# Fitting a minibinder to a DinB family protein

The site on this target, a DinB family protein from Acidobacteriota, poses a mixed chemical problem. Its helices present aromatic and aliphatic side chains among polar ones, while neighbouring loops offer positive charges and backbone groups. A binder has to cover the greasy surface without leaving buried polar groups short of partners.

Target sequence: MKSKILAIAMAALCSTTMFGQAPPAAPQGPVEPAKAADFMLSNTEKDFIALIEAMPADKYSFAPSASLFKAPESVDFKGVRTFAQLVTHTIQANYFYWAPVLGEKPDQEKLATIGKLTEKDAIVKAAKESMEYGHKAAASITAANAFEGAGRGAASTKLISLAGGVIHIRDEYGQMVVWGRMVGVAPPASSGRPPANPANK

Starting binder, 76 residues: SEFIEKLKAAKSPEEVLELLEENADSPKGAYLALMLEFRRMENGDDEVTDDDLKEAVKDFLEDNGESTDSVDSIFS

Co-folded model of the target and the binder:
Amino acid sequence: MKSKILAIAMAALCSTTMFGQAPPAAPQGPVEPAKAADFMLSNTEKDFIALIEAMPADKYSFAPSASLFKAPESVDFKGVRTFAQLVTHTIQANYFYWAPVLGEKPDQEKLATIGKLTEKDAIVKAAKESMEYGHKAAASITAANAFEGAGRGAASTKLISLAGGVIHIRDEYGQMVVWGRMVGVAPPASSGRPPANPANK
Amino acid sequence: SEFIEKLKAAKSPEEVLELLEENADSPKGAYLALMLEFRRMENGDDEVTDDDLKEAVKDFLEDNGESTDSVDSIFS
């Protein structure tokens, strides 16, 4: 009830001793669908790209296996992807989800090429290109077309297919974070500082 | 294409899965494999089902401008 609103305001004000800060204001009216979609996409993109840049090139082939555990028979890593494969699969899914938003079909040759990539620099480049494609898709969404049918499934629309790709990145990102931590890489989104990028050396 | 001709001629879900494995490195085989993975995920299935595979094959043939008449006979 009203106590929830007061608690949020109290928390913001309690952190504002000498500088009198207020919490960021909510939007004052409707947000255009393209702007809302781009905000969600950019938020996920930042974390995704930062992580794959932080992962050392020689760790892109890493995947956990049962042999890492004291009781190997109690765990199941059959069919688990390497870090490289998590990223290339994510890139392929980006095109699969976002092509219908633009009224396009995924480019089968491009997807096959992406699936064969093993080297960090090529994978990161392909990931950034797929995010540019996502921004193009997000920019195409309007109040008039957001609920036009697009993608697979009876209830899939342009907005839902755009969001589906973002949700899928986050699903794969959770696995990527755990893979990274297993090889000594904390996700940059958790550190509060940009990590050194070993691929730039 | 040869992959599509073999796919339409498949007699069972098992033959379709064999074709996918044999053609994993080809553009069309890789594309069908991706469609299958997304159907499995959308349906909430831990493992590929015959229904996941049937819908993926149908969508694949449609995306390639091919008839889907053979799909029911593959998936009895």

All structures and effects described here come from computer predictions of the interface, and none is measured.

The starting binder lays its third helix against the target, with Y31, M35 and F38 around target F96, while its fourth helix reaches target K105, Q108 and R152. Each candidate makes one substitution in the binder and is compared with the best design so far, initially the starting sequence.

## Candidate 1: F to Q at position 38

Problem: Would this substitution be expected to raise or lower binding?

Solution: Neither; predicted binding stays about the same, and F38 is kept. In the third helix, F38 lies against target A93, F96 and Y97, and glutamine retains both aromatic partners. Elsewhere, gains and losses may cancel: for example, binder D59 gains a salt bridge to target R152 while binder E37 loses one to target R81.

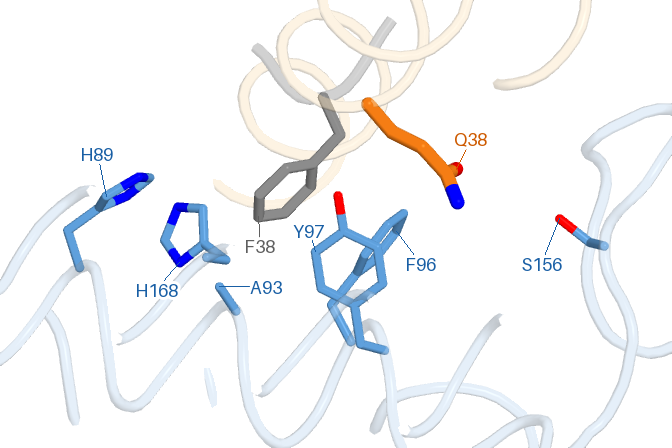
F to Q at position 38, with the old side chain gray, the new one orange, and target H89, A93, F96, Y97, S156 and H168 blue. Each close-up shows one of several predicted models, with close polar atoms joined by dashes; a bond that most other predictions lack is treated as absent in the text.

## Candidate 2: E to W at position 42

Problem: Does tryptophan here improve complementarity with the target?

Solution: No, predicted binding worsens, so E42 stays. This third-helix glutamate only grazes target R152, and the tryptophan variant cannot be placed reliably. A bulky, neutral ring may suit that positively charged loop less well than an acid does.

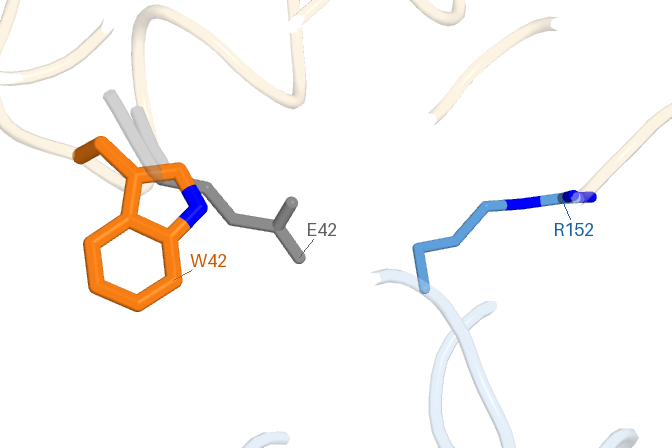
E to W at position 42, overlaid on the earlier design's pose, with target R152.

## Candidate 3: D to E at position 46

Problem: Could a longer acid give the binder a tighter predicted hold?

Solution: No, the modelled hold stays similar, and D46 remains. Neither acid makes lasting contact with the target from this binder loop, so the extra methylene probably has nothing to act on.

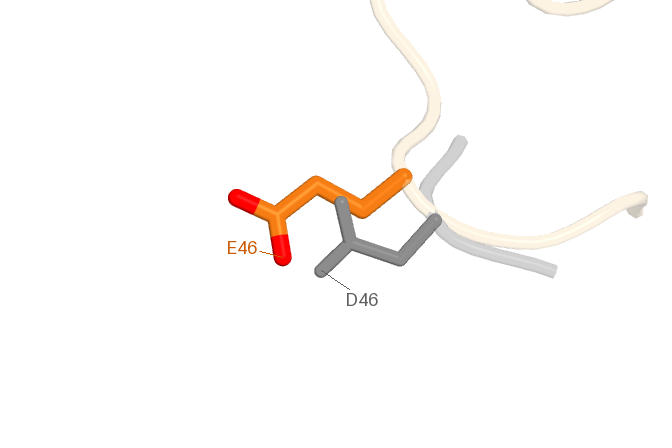
D to E at position 46, with no target residue near enough to be drawn.

## Candidate 4: D to N at position 63

Problem: Would an amide in place of this acid be expected to raise or lower binding?

Solution: It is predicted to lower it greatly, so D63 stays. From the fourth helix, D63 makes a backbone hydrogen bond with target K105 and a salt bridge with target R152. The asparagine variant yields no dependable bound structure. Since it keeps the size but loses the charge, the charge appears to matter.

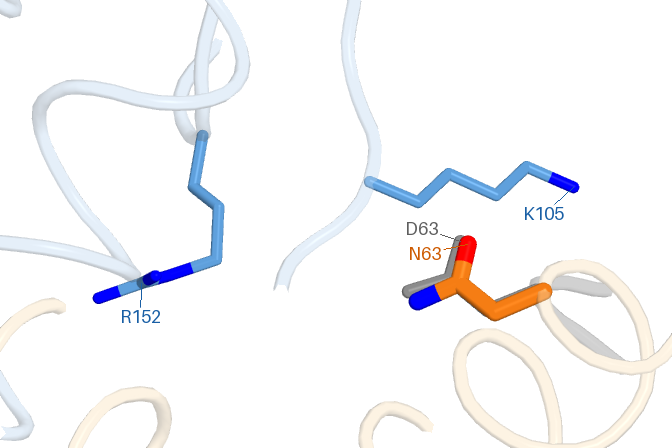
D to N at position 63, with target K105 and R152.

## Candidate 5: L to M at position 34

Problem: Does methionine here improve the fit at the interface?

Solution: No, predicted binding is essentially unchanged, and L34 is retained. This third-helix leucine rests on target Q92, and methionine also reaches target F96 and L111. The cost of ordering a more flexible chain may offset its wider reach.

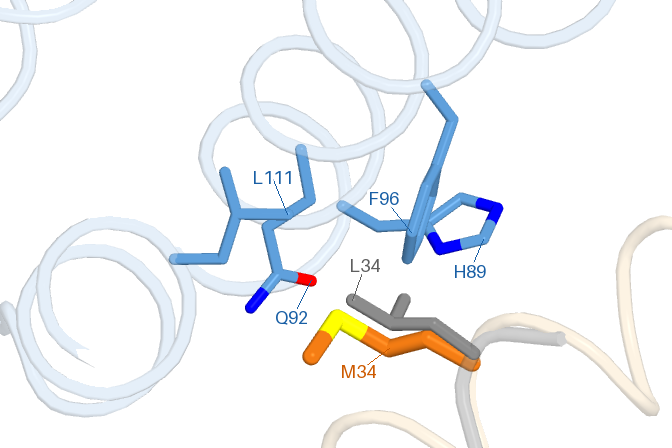
L to M at position 34, with target H89, Q92, F96 and L111.

## Candidate 6: L to V at position 34

Problem: Could valine at the same position tighten the modelled hold?

Solution: No, a looser hold is predicted, and leucine stays. Whether the contact with target Q92 survives is unclear, because the variant's placement is uncertain. Valine is shorter and less comfortable in a helix than either leucine or methionine, which may explain the difference.

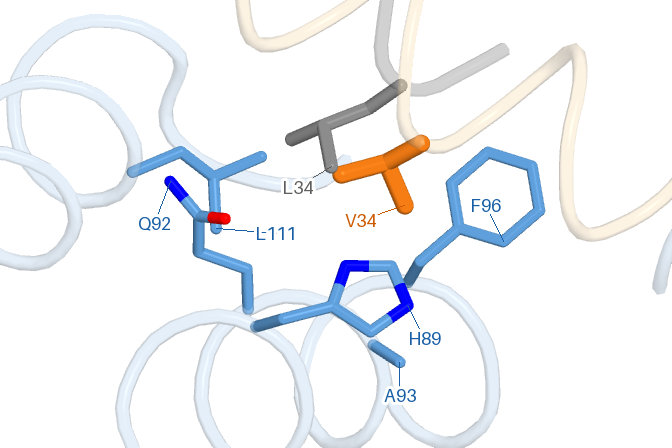
L to V at position 34, with target H89, Q92, A93, F96 and L111.

## Candidate 7: R to I at position 39

Problem: Would isoleucine here be expected to strengthen or weaken binding?

Solution: Weaken it sharply, most likely, so R39 is kept. This third-helix arginine only brushes target R152, and the variant has no trustworthy pose, so the contacts do not explain the loss. A branched, nonpolar side chain may be poorly suited to this part of the helix.

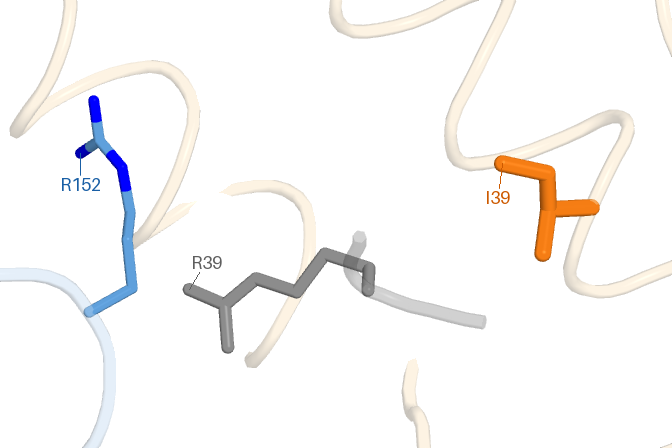
R to I at position 39, overlaid on the earlier design's pose, with target R152.

## Candidate 8: Y to H at position 31

Problem: Does histidine here complement the target better?

Solution: No, computed binding is far worse, and Y31 stays. From the third helix, tyrosine nestles among target F96, P106, Q108 and L111. The histidine variant cannot be positioned with confidence; its smaller, more polar ring probably covers this largely nonpolar patch poorly.

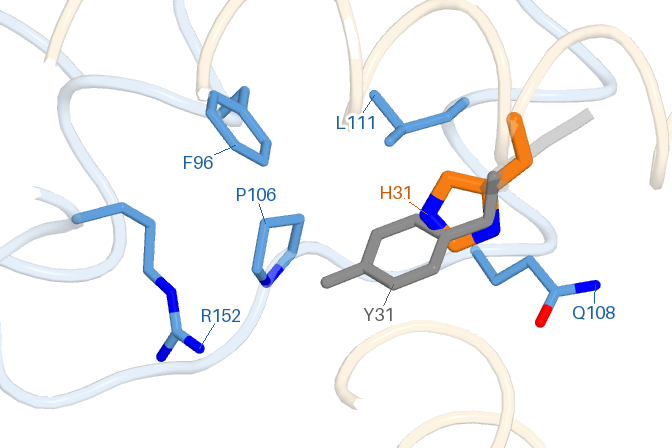
Y to H at position 31, with target F96, P106, Q108, L111 and R152.

## Candidate 9: M to F at position 35

Problem: Could an aromatic ring here give a tighter computed hold?

Solution: Yes, a tighter hold is predicted, and F35 is carried forward. In the third helix, methionine contacts target F96, whereas phenylalanine spans target F96 and R152. A flat ring plausibly suits both an aromatic neighbour and a guanidinium group. Among other shifts, binder Y31 gains a hydrogen bond to target R152 and binder L34 reaches target A93, although binder E37 loses its salt bridge to target R81.

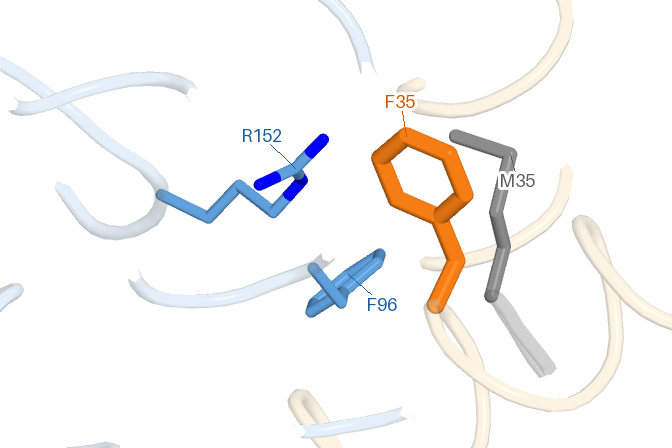
M to F at position 35, with target F96 and R152.

## Candidate 10: F to Q at position 38

Problem: Relative to the best design so far, which contains F35, would glutamine be expected to raise or lower binding?

Solution: Raise it greatly, most likely, and Q38 is carried forward. Here F38 touches target F96, Y97, R152 and G153, while glutamine keeps only the aromatic pair. Binder Y31 loses its hydrogen bond to target R152, but binder R39 now bonds to that residue's backbone, and binder E42 meets target G153 and bonds to the backbone of target A154.

Removing the ring may let the target loop settle against the helix. The same substitution is neutral alongside M35, so its value depends on its neighbour.

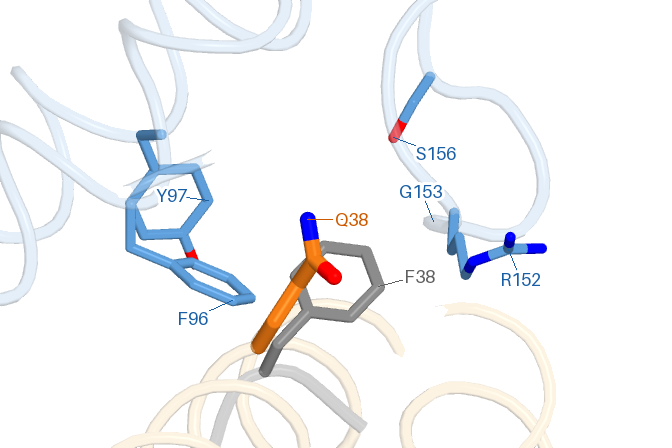
F to Q at position 38, with target F96, Y97, R152, G153 and S156.

## Candidate 11: N to Q at position 64

Problem: Does a longer amide improve complementarity?

Solution: No, expected binding is about the same, and N64 remains. In this background, either amide only skims target Q108 from the fourth helix. Some polar contacts disappear, including the salt bridge from binder D63 to target R152, so contacts alone do not account for the even result.

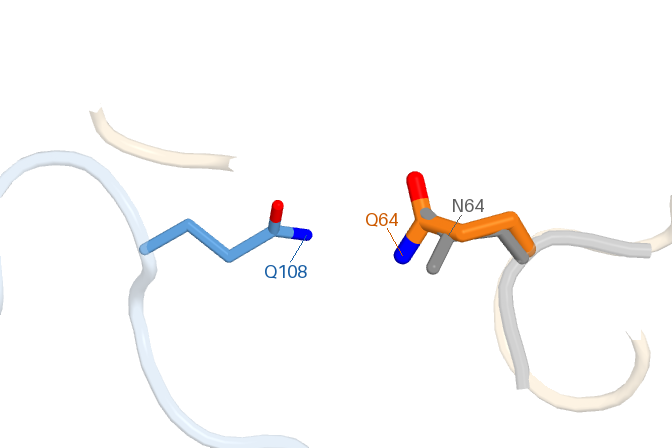
N to Q at position 64, with target Q108.

## Candidate 12: R to Y at position 39

Problem: Could tyrosine here be expected to grip the target more tightly?

Solution: No, the predicted hold is much looser, so R39 stays. Arginine hydrogen bonds to the backbone of target R152, while tyrosine merely grazes target R152 and G153. Binder E42 and E62 also lose their hydrogen bonds to that loop, suggesting that arginine supports a wider network. Like isoleucine, tyrosine lacks its flexible reach and charged tip.

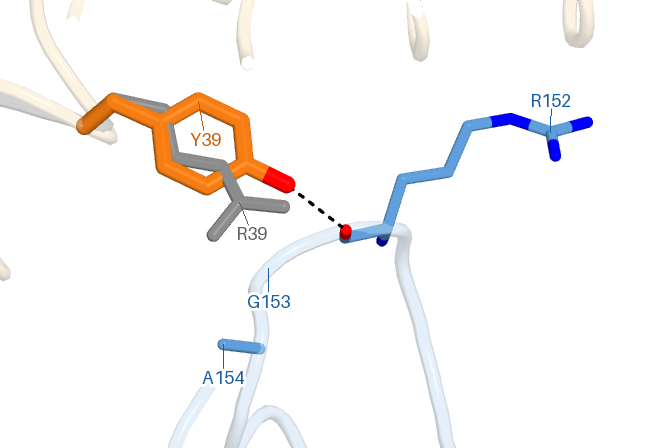
R to Y at position 39, with target R152, G153 and A154.

## Candidate 13: D to W at position 63

Problem: Would tryptophan here be expected to raise or lower binding?

Solution: Lower it a great deal, most likely, and D63 is kept. Aspartate has a backbone hydrogen bond with target K105 and both touches and pairs with target R152. The variant's binding mode is unresolved, but a large ring apparently cannot stand in for the negative charge.

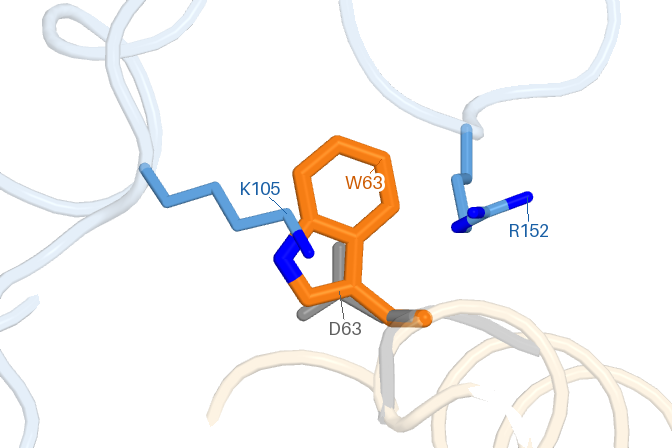
D to W at position 63, overlaid on the earlier design's pose, with target K105 and R152.

## Candidate 14: E to Q at position 42

Problem: Does a neutral amide here make a better match to the target?

Solution: No, modelled binding worsens, and E42 stays. Glutamate lies against target G153 and A154, hydrogen bonding to the latter's backbone. Glutamine bonds to the backbone of target R152 instead, and binder R39 and E62 lose their hydrogen bonds to that residue. With tryptophan also unfavorable, the acid itself seems useful.

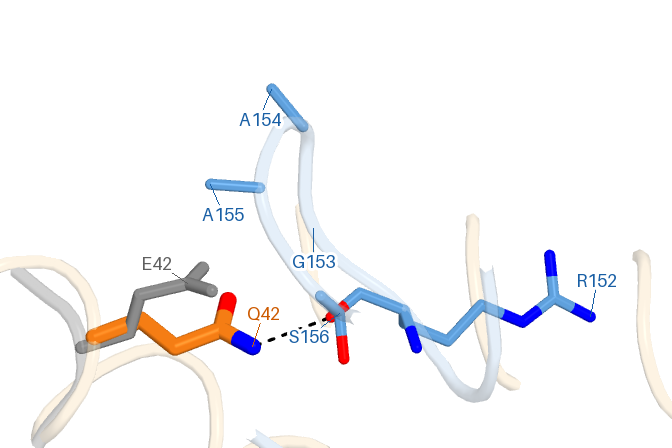
E to Q at position 42, with target R152, G153, A154, A155 and S156.

## Candidate 15: Q to P at position 38

Problem: Could proline give the binder a firmer predicted hold?

Solution: No, a far looser hold is expected, so Q38 remains. Proline keeps contact with target Y97 but loses target F96, and binder R39 and E42 lose contacts with the target loop. A new salt bridge from binder R40 to target E172 does not compensate. Unlike glutamine and phenylalanine, proline has no backbone NH and probably distorts the helix.

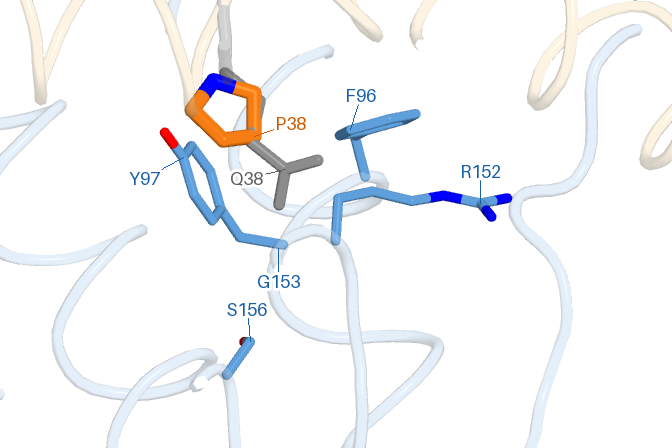
Q to P at position 38, with target F96, Y97, R152, G153 and S156.

## Candidate 16: F to G at position 35

Problem: Would glycine here be expected to increase or decrease binding?

Solution: Decrease it steeply, most likely, and F35 is retained. Phenylalanine rests against target F96 and R152, whereas glycine scarcely reaches F96. Binder P27 and E37 lose packing too. Glycine probably leaves a gap that methionine partly fills and phenylalanine fills better, and it may also loosen the helix.

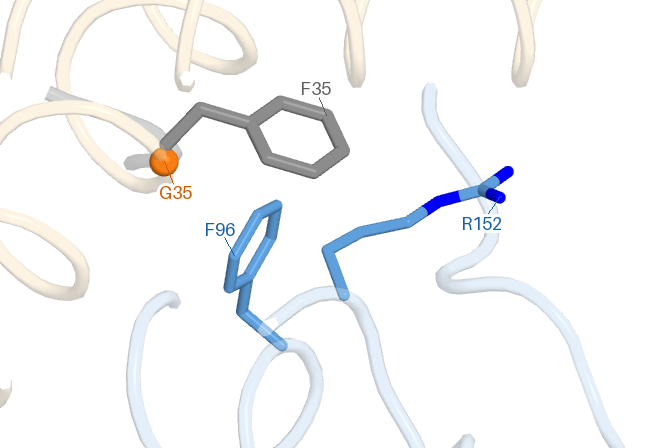
F to G at position 35, with target F96 and R152.

## Candidate 17: D to R at position 63

Problem: Does reversing this charge improve complementarity?

Solution: No, predicted binding is far worse, and D63 stays. No reliable complex emerges, but arginine would replace the salt bridge to target R152 with a positive charge near both that residue and target K105. Repulsion may add to the loss of the acid, which all three replacements share.

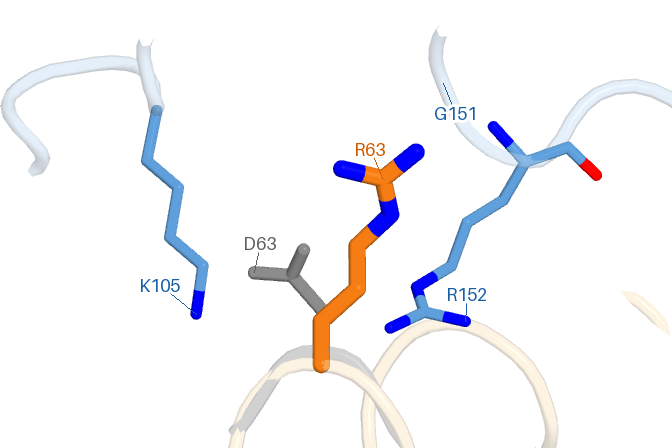
D to R at position 63, overlaid on the earlier design's pose, with target K105, G151 and R152.

## Candidate 18: A to V at position 30

Problem: Could valine here give a tighter predicted hold on the target?

Solution: Yes, the computed hold is tighter, and V30 is kept. In the third helix, alanine lightly touches target Q92, and valine also brushes target L111 and A112, while binder E37 stops packing against target H89. Valine may fill a little nonpolar space, though such faint contacts do not fully explain the gain.

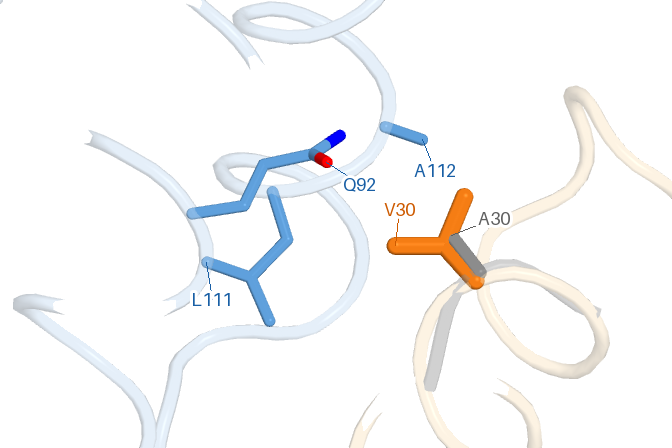
A to V at position 30, with target Q92, L111 and A112.

## The resulting design

Candidate 18 is the best overall, with predicted binding far better than the start. It carries A to V at position 30, M to F at position 35 and F to Q at position 38.

Final sequence: SEFIEKLKAAKSPEEVLELLEENADSPKGVYLALFLEQRRMENGDDEVTDDDLKEAVKDFLEDNGESTDSVDSIFS

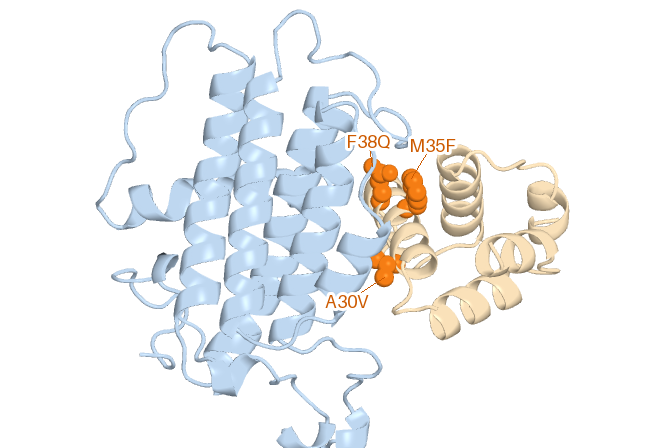
The whole final complex, with the target pale blue, the binder pale orange and the side chains that differ from the start as orange spheres.

## What this target wants from a binder

The predictions favor aromatic side chains around target F96: binder Y31 extending toward target P106 and Q108, and binder F35 toward target R152. With F35 present, they prefer glutamine to another ring at position 38. Position 34 accepts leucine or methionine, and position 30 does better with valine than alanine.

Along the target loop from R152 to A154, they favor charged partners: binder R39 and E42 to hydrogen bond with the backbone, and binder D63 to pair with target R152. Lengthening the side chain at binder position 46 or 64 makes little predicted difference.

The predictions argue against removing the acid at binder position 42 or 63, putting isoleucine or tyrosine at 39, shrinking 31 to histidine or 34 to valine, and placing glycine at 35 or proline at 38 in the helix that carries the interface.